# Editing a minibinder against a protein adenylyltransferase

The target is a protein adenylyltransferase from Methanomicrobiaceae.

Target sequence: MKQVDPTKAILTKEEVISILKKEMPYLKEHFNVSEIALFGSYARDEADIKSDIDILVTYSKTPGMISFMKLENYLTDLFGVKVDLVLKNALRPNIGKSVLNEAMYA

Starting minibinder: MRRRVRRQIREVRRDIAEIYPVVSGMTQRLLREFYEGARELLRRGDLDGAIRLYRFVRRLLRRLRRLAARQ

Predicted complex (target, then binder):
């Protein structure tokens, strides 16, 4: 039986961005991140306690599968909330424009 | 257990083929890397590793479908 912790506060979008800004030197050096942004329910102030944190990422060097998984796991551990990591250019042009419009860059 | 995992990996291959036209070339390469990695782990008898990679790919595919459907 999965128990929800009612005392755990939901991170605000401002808190998520603040943490990402603080981490950016580490992300750039150790994960080859050039840009990182919040999107989805957290960016829209619609998150609840079951919401994943949706993160857009741009790499300075093309990632492999292991490095992509490791970044997602690192961010999940950092926030204490499951992170769904997405490449900024994951979809072909003209698809996913609403995601780019709502993105909040760190 | 191994038979069930192989069936699940084949199902993921089908799901990848369906999303291929809407994802970028970089995303196609990552999806191929995940799929081939899961197959290699299964070939070596690392069932737990193959299951973890399979689950990760399923999560990624669900996420990509949601993003594509917003258009």
């Amino acid at each position: 039986m999965k128990q929800v912790d009612p005392t755990k506060a939901i991170l605000t979008k401002e808190e998520v961005i603040s943490i990402l800004k603080k981490e950016m030197p580490y992300l750039k050096e150790h994960f080859n991140v050039s840009e990182i942004a919040l999107f989805g329910s957290y960016a829209r102030d619609e998150a609840d306690i079951k919401s994943d944190i949706d993160i857009l990422v741009t790499y300075s060097k093309t990632p492999g599968m292991i490095s992509f998984m490791k970044l997602e796991n690192y961010l999940t551990d950092l926030f204490g909330v499951k992170v769904d990591l997405v490449l900024k250019n994951a979809l072909r042009p003209n698809i996913g424009k609403s995601v780019l419009n709502e993105a909040m860059y760190a | 257990m191994r038979r069930r995992v192989r069936r699940q990996i084949r199902e993921v291959r089908r799901d990848i083929a369906e999303i291929y036209p809407v994802v970028s070339g970089m995303t196609q390469r990552l999806l191929r890397e995940f799929y081939e990695g899961a197959r290699e782990l299964l070939r070596r008898g690392d069932l737990d590793g193959a299951i973890r990679l399979y689950r990760f790919v399923r999560r990624l595919l669900r996420r990509l479908r949601r993003l594509a459907a917003r258009q």

All structures here are predicted, and each change in binding reflects how a model rates that mutant's interface, not a measurement.

## P21R

P21R ranks about level with the starting design. Binder Pro21, in the first helix, hydrogen-bonds to target Arg92 through its backbone, and arginine does the same. A backbone bond needs no particular side chain, which may explain the tie. The starting design remains the parent sequence.

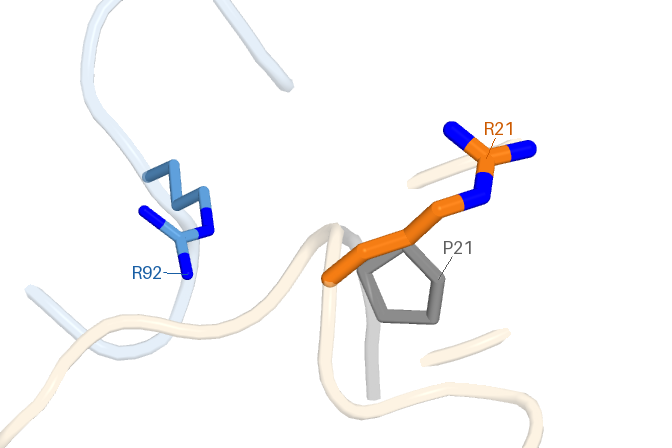
P21R beside target Arg92, with the old side chain in gray, the new one in orange and target residues in blue. Throughout, dashed lines are the polar contacts of just the one model drawn; only those that persist from model to model count as bonds in the text.

## M26Q, T27I and A38L

Computed binding goes up with M26Q, T27I and A38L, all in the second helix. Binder Met26 lies against target Leu87, whereas glutamine hydrogen-bonds to target Thr62. Binder Thr27 gives up its hydrogen bond to the backbone of target Ala90, and isoleucine rests on both Ala90 and Leu87. Position 38 makes no lasting contact before or after.

The edits plausibly divide the work, with isoleucine covering the nonpolar patch while glutamine finds a polar partner, but none is tested alone. This mutant becomes the parent sequence.

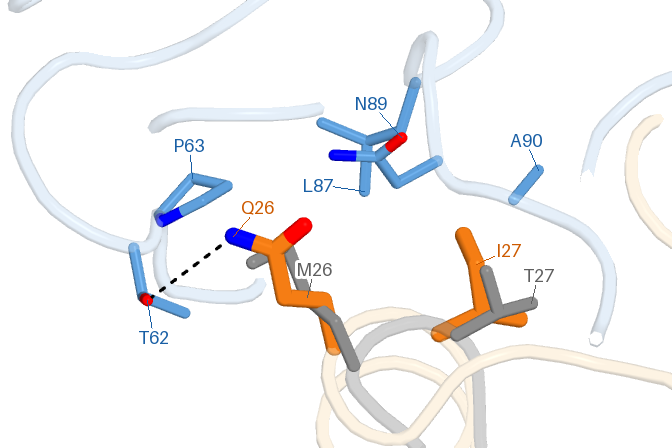
T27I and M26Q with target Thr62, Pro63, Leu87, Asn89 and Ala90.

## D46E

D46E leaves the ranking essentially unchanged. This binder loop position has no stable contact with the target as either aspartate or glutamate, and the edit preserves the charge. It is not kept.

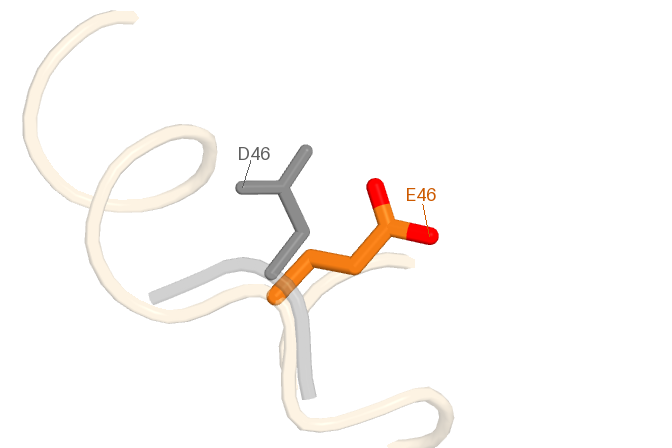
D46E, with no target residue near enough to draw.

## V22I, V23I and E33R

The calculation strongly disfavors V22I, V23I and E33R together. Binder Ile22 keeps the backbone bond to target Arg92 and adds packing on target Ile95, while binder Ile23 gains a backbone bond to Arg92. In the second helix, binder Glu33 loses its packing and backbone-directed hydrogen bond at target Met65, and arginine bonds to the backbone of target Pro63 instead.

Binder Ile27 also leaves target Leu87. These losses may outweigh the gains, though no single edit can be blamed. The parent sequence stays.

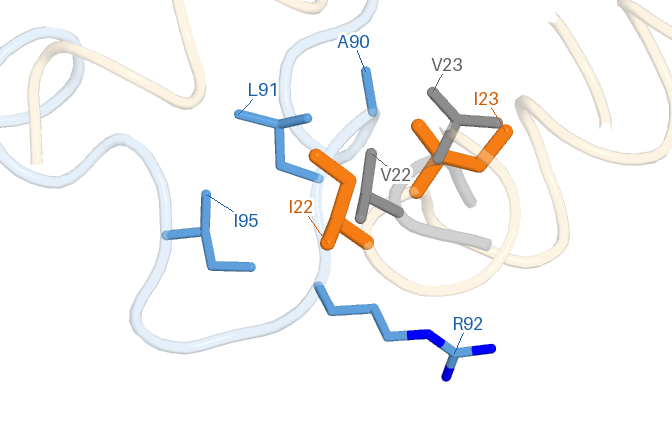
V22I and V23I near target Ala90, Leu91, Arg92 and Ile95.

## L53Q, F56L and R59W

With L53Q, F56L and R59W, the mutant ranks far worse and has no reliable predicted placement. In the parent sequence's third helix, Leu53 and Phe56 cover target Met65, Phe68 and Met69, and Arg59 forms salt bridges with target Glu72 and Asp84. The edits make one nonpolar residue polar, shrink another and remove a positive charge, and any of these could matter. All are discarded.

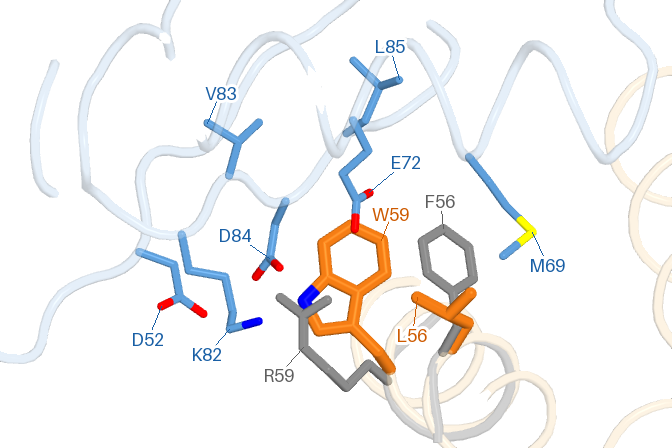
R59W and F56L laid onto the earlier design's pose, near target Met69, Glu72, Lys82 and Asp84.

## F56M

F56M alone sends computed binding sharply down, and the model cannot settle on a bound arrangement. Binder Phe56 normally presses against target Phe68, Met69 and Glu72. Methionine is also hydrophobic, so the site seems to need more than that, probably the breadth and rigidity of the ring. Phenylalanine stays.

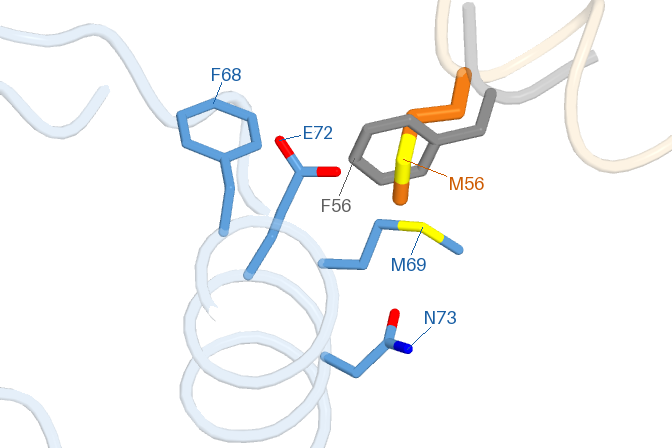
F56M with target Phe68, Met69, Glu72 and Asn73.

## S24F, L64Q and Q71F

Combining S24F, L64Q and Q71F ranks far lower, with no trustworthy model of the complex. Binder Ser24, in the first loop, hydrogen-bonds to the backbones of target Asn89 and Ala90. Binder Leu64 only grazes the target, and the terminal Gln71 rests on target Leu91.

Phenylalanine at 24 has no hydroxyl to offer, and glutamine at 64 might disturb the binder's own packing, but these possibilities cannot be separated. Nothing carries forward.

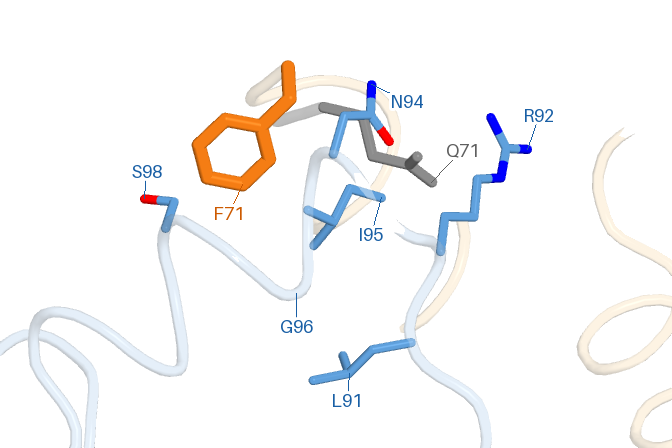
Q71F near target Leu91, Asn94, Ile95 and Gly96.

## V23I, L53I and R70K

The mutant carrying V23I, L53I and R70K ranks worse than the parent sequence. Binder position 23 still just brushes the target. Binder Ile53 reaches target Met69 but not Met65, where leucine covers both. Lysine at 70 preserves arginine's charge but loses the salt bridge to target Glu102, while remaining near the like-charged target Arg44.

Even conservative edits alter shape and reach, which may be the cost here. They are dropped.

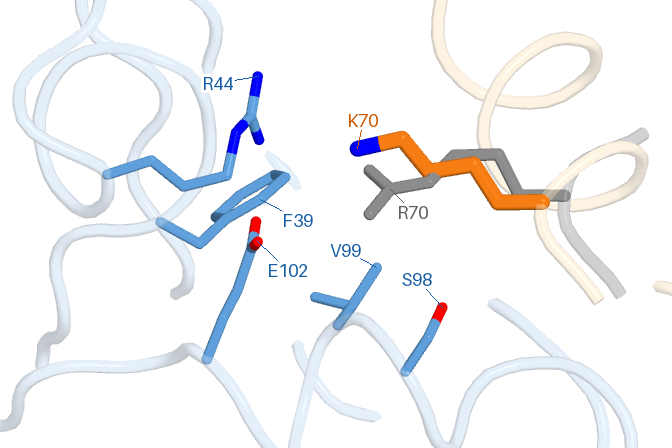
R70K with target Phe39, Arg44, Ser98, Val99 and Glu102.

## V23L, I27L and L67E

V23L, I27L and L67E are heavily disfavored by the calculation, which finds no dependable binding geometry. In the parent sequence, Val23 is peripheral, Ile27 covers target Leu87 and Ala90, and Leu67 sits on target Val86. Placing a charged glutamate against that nonpolar valine is a likely problem, although the altered branching at 27 could contribute. The parent sequence is retained.

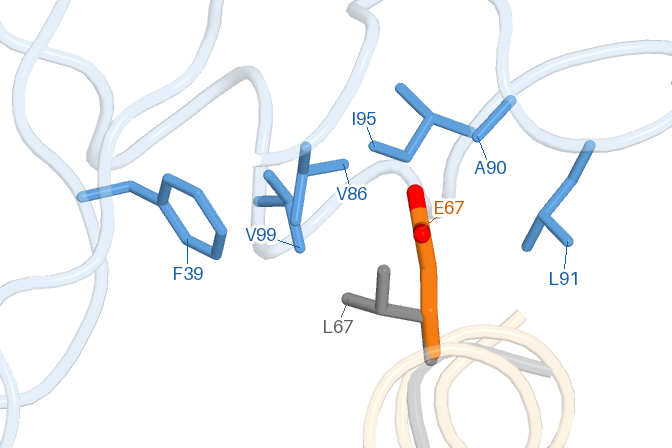
L67E laid onto the earlier design's pose, near target Phe39, Val86, Leu91 and Val99.

## L64F

Computed binding goes down with L64F. Binder Leu64, in the third helix, makes only glancing contact with target Ala90 and Leu91, whereas phenylalanine packs on Ala90. Elsewhere, binder Val22 loses its backbone bond to target Arg92, binder Arg70 its bond to target Ser98, and binder Gln71 its hold on Leu91. The larger ring may gain its contact by displacing its neighbors. Leucine is kept.

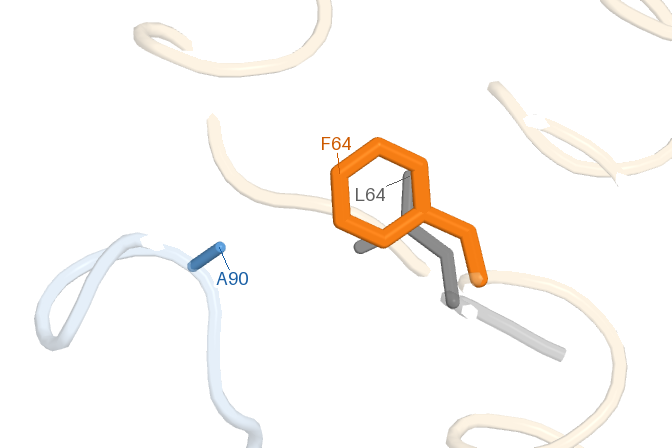
L64F beside target Ala90.

## R70Y

R70Y ranks much worse. Near the end of the third helix, binder Arg70 hydrogen-bonds to target Ser98 and pairs with target Glu102. Tyrosine exchanges both for packing on target Val99. It also removes the like-charge encounter with target Arg44, but the polar contacts appear to be worth more in this parent sequence, which stands.

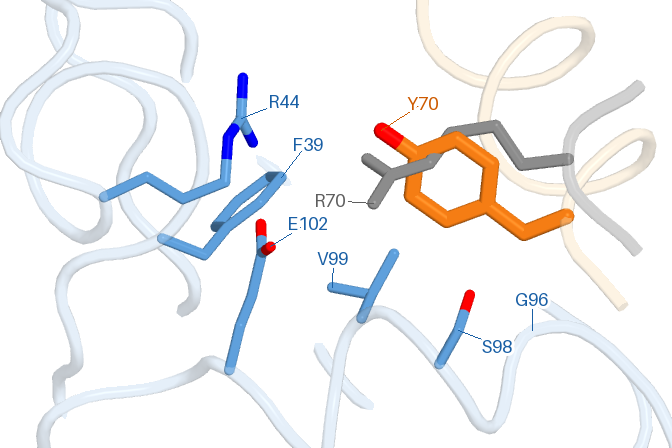
R70Y among target Arg44, Ser98, Val99 and Glu102.

## Q28F, L30F and R70A

A large drop in rank follows Q28F, L30F and R70A. Binder position 28 loses its faint contact with target Arg92. Phenylalanine at 30 covers the same target residues as leucine, Gly64, Met65 and Phe68, while alanine at 70 no longer engages the target.

Binder Phe34 and Leu53 also come away from target Met69. Crowding at 30 and the loss of Arg70 are both plausible causes, and the edits are set aside.

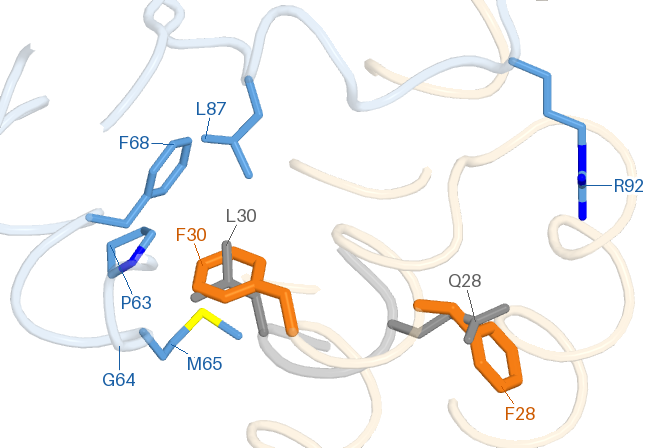
L30F and Q28F with target Gly64, Met65, Phe68, Leu87 and Arg92.

## V23L, S24K and E33D

The calculation puts V23L, S24K and E33D far below the parent sequence. Binder position 23 remains marginal, while lysine at 24 spreads along the target loop from Asn89 to Pro93. Aspartate at 33 keeps glutamate's charge but loses the hydrogen bond to the backbone of target Met65, presumably because it is shorter. The broader loop contact does not rescue the combination, which is not adopted.

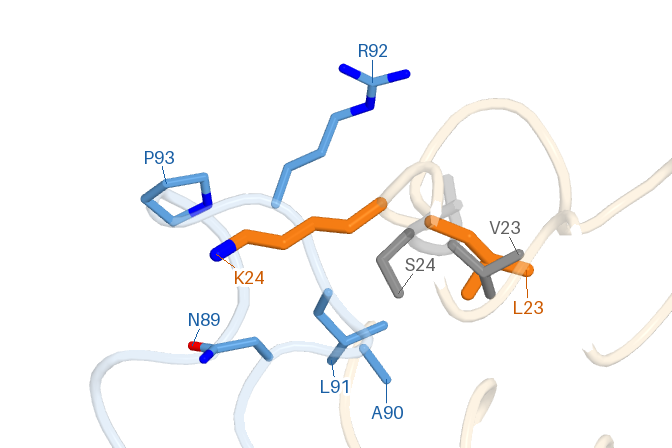
S24K and V23L along target Asn89, Ala90, Leu91, Arg92 and Pro93.

## E33I, R59N and R70S

Computed binding falls steeply with E33I, R59N and R70S, and the binder's position becomes uncertain. Isoleucine at 33 cannot make a side-chain hydrogen bond to the backbone of target Met65. The short, neutral residues at 59 and 70 cannot form salt bridges with target Glu72, Asp84 or Glu102. Losing these polar anchors together probably explains the result. The parent sequence is unchanged.

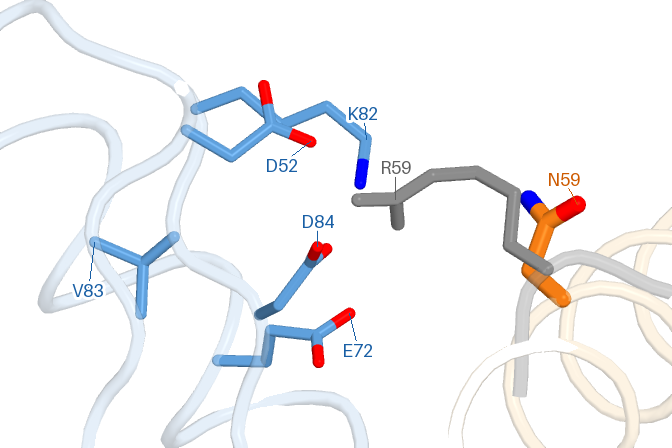
R59N near target Asp52, Glu72, Lys82 and Asp84.

## V57T

V57T is favored by the calculation. It replaces a methyl group with a hydroxyl in the binder's third helix, next to Phe56. Neither residue makes a lasting contact with the target, so the contacts do not explain the gain. This mutant becomes the parent sequence.

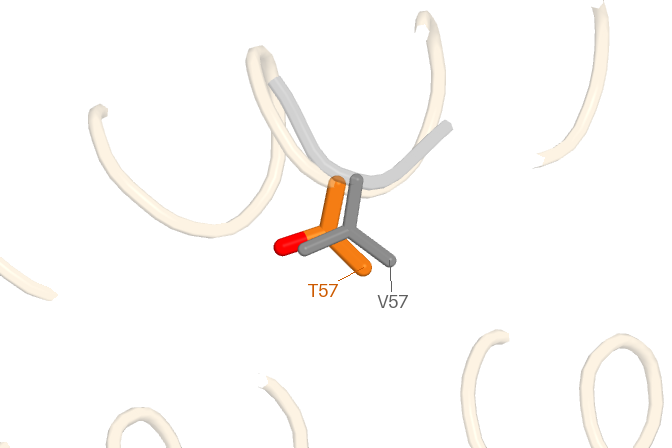
V57T, with no target residue within drawing range.

## R59N, L60V and R70M

R59N, L60V and R70M rank far worse. In the new parent sequence, Arg59 forms salt bridges with target Asp52, Glu72 and Asp84, and asparagine loses them all. Binder Leu60 packs against target Phe68, which the shorter valine hardly reaches. Binder Arg70 now only skims target Ser98, and methionine instead lies on target Val99.

The losses at 59 and 60 look like the larger cost, though neither is isolated. None of the edits is kept.

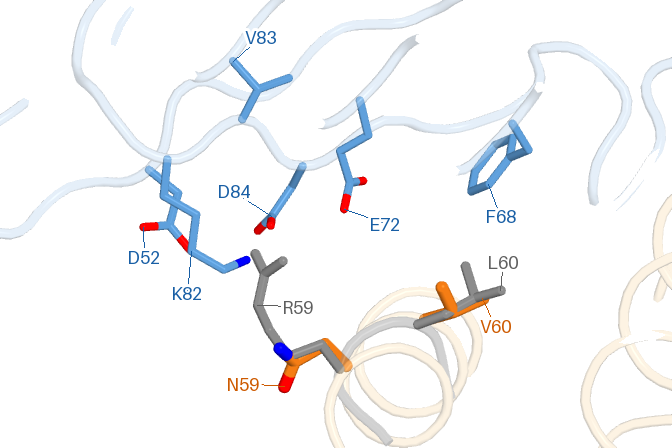
R59N and L60V with target Asp52, Phe68, Glu72 and Asp84.

## P21R on the Thr57 background

On this parent sequence, P21R makes no appreciable difference to computed binding. Proline and arginine alike make minimal contact with target Arg92, consistent with a tolerant position at the edge of the interface. Proline stays.

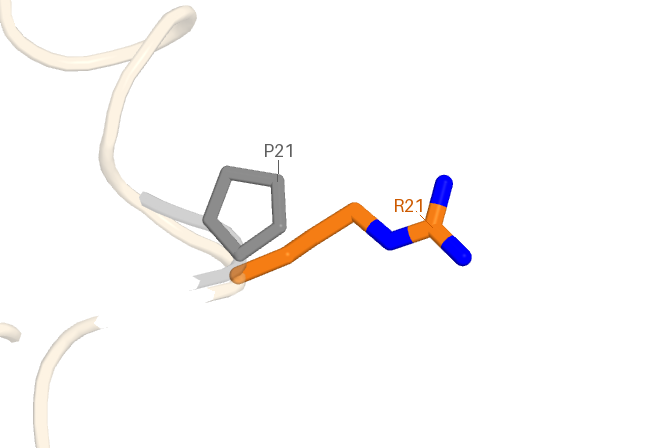
P21R, with no target residue close enough to show.

## R59N, L64M and Q71N

The mutant with R59N, L64M and Q71N ranks much lower. Binder Asn59 has no stable target contact, and Met64 is as peripheral as leucine. Binder Gln71 packs on target Leu91 and hydrogen-bonds to the backbones of target Asn94 and Gly96, contacts the shorter asparagine fails to hold.

Binder Arg66 picks up a salt bridge to target Asp84, apparently without compensating. Every mutant lacking Arg59 fares badly, though always with other edits present. The parent sequence stands.

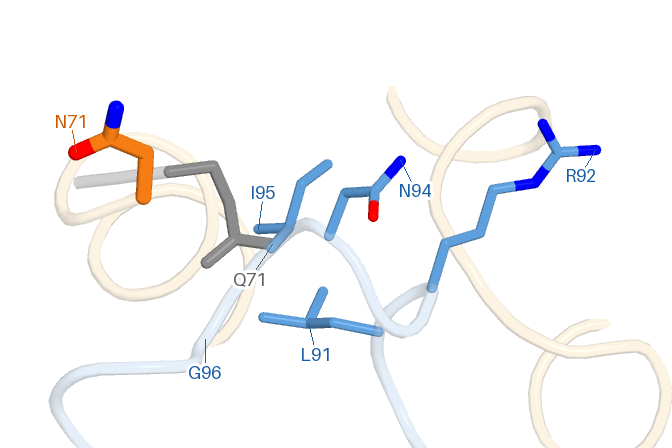
Q71N near target Leu91, Asn94, Ile95 and Gly96.

## What this target wants from a binder

The best design carries M26Q, T27I, A38L and V57T. It ranks far better than the start, and its interface is predicted with confidence.

Final sequence: MRRRVRRQIREVRRDIAEIYPVVSGQIQRLLREFYEGLRELLRRGDLDGAIRLYRFTRRLLRRLRRLAARQ

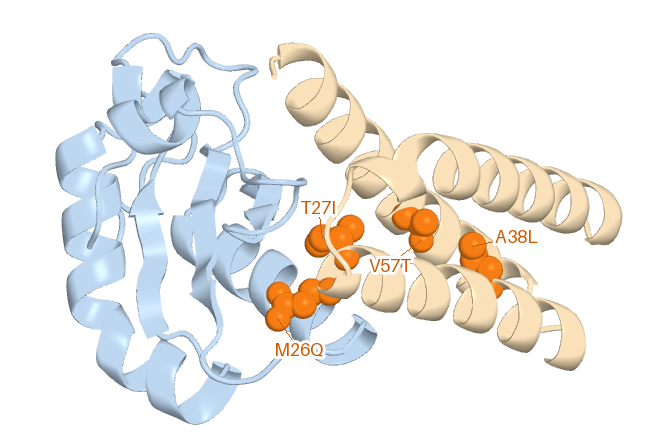
The final complex, with the target in pale blue, the binder in pale orange and side chains that differ from the start as orange spheres.

The predictions favor a well-fitted nonpolar center. Binder Leu30, Phe34, Leu53, Phe56 and Leu60 cover target Met65, Phe68 and Met69, with the clearest evidence for the aromatic ring at 56. Binder Ile27 and Leu67 extend this surface over target Leu87, Ala90 and Val86.

Beside it, they favor long, positive side chains at binder positions 59 and 63, facing target Glu72 and Asp84, although Arg63 is never varied. Hydrogen bonds line the rim: binder Val22, Val23 and Ser24 hold the target loop from Asn89 to Arg92, Gln26 meets target Thr62, and Glu33 and Gln71 reach the target's backbone. Arginine is preferred at 70 despite its faint final contact, and threonine at 57 for reasons the contacts leave open.

The calculations argue against replacing the ring at 56, enlarging Leu64 to phenylalanine or trading Arg70 for tyrosine. Less directly, they warn against shortening the polar side chains at 33, 59 and 71, or placing charge against the target's nonpolar surface.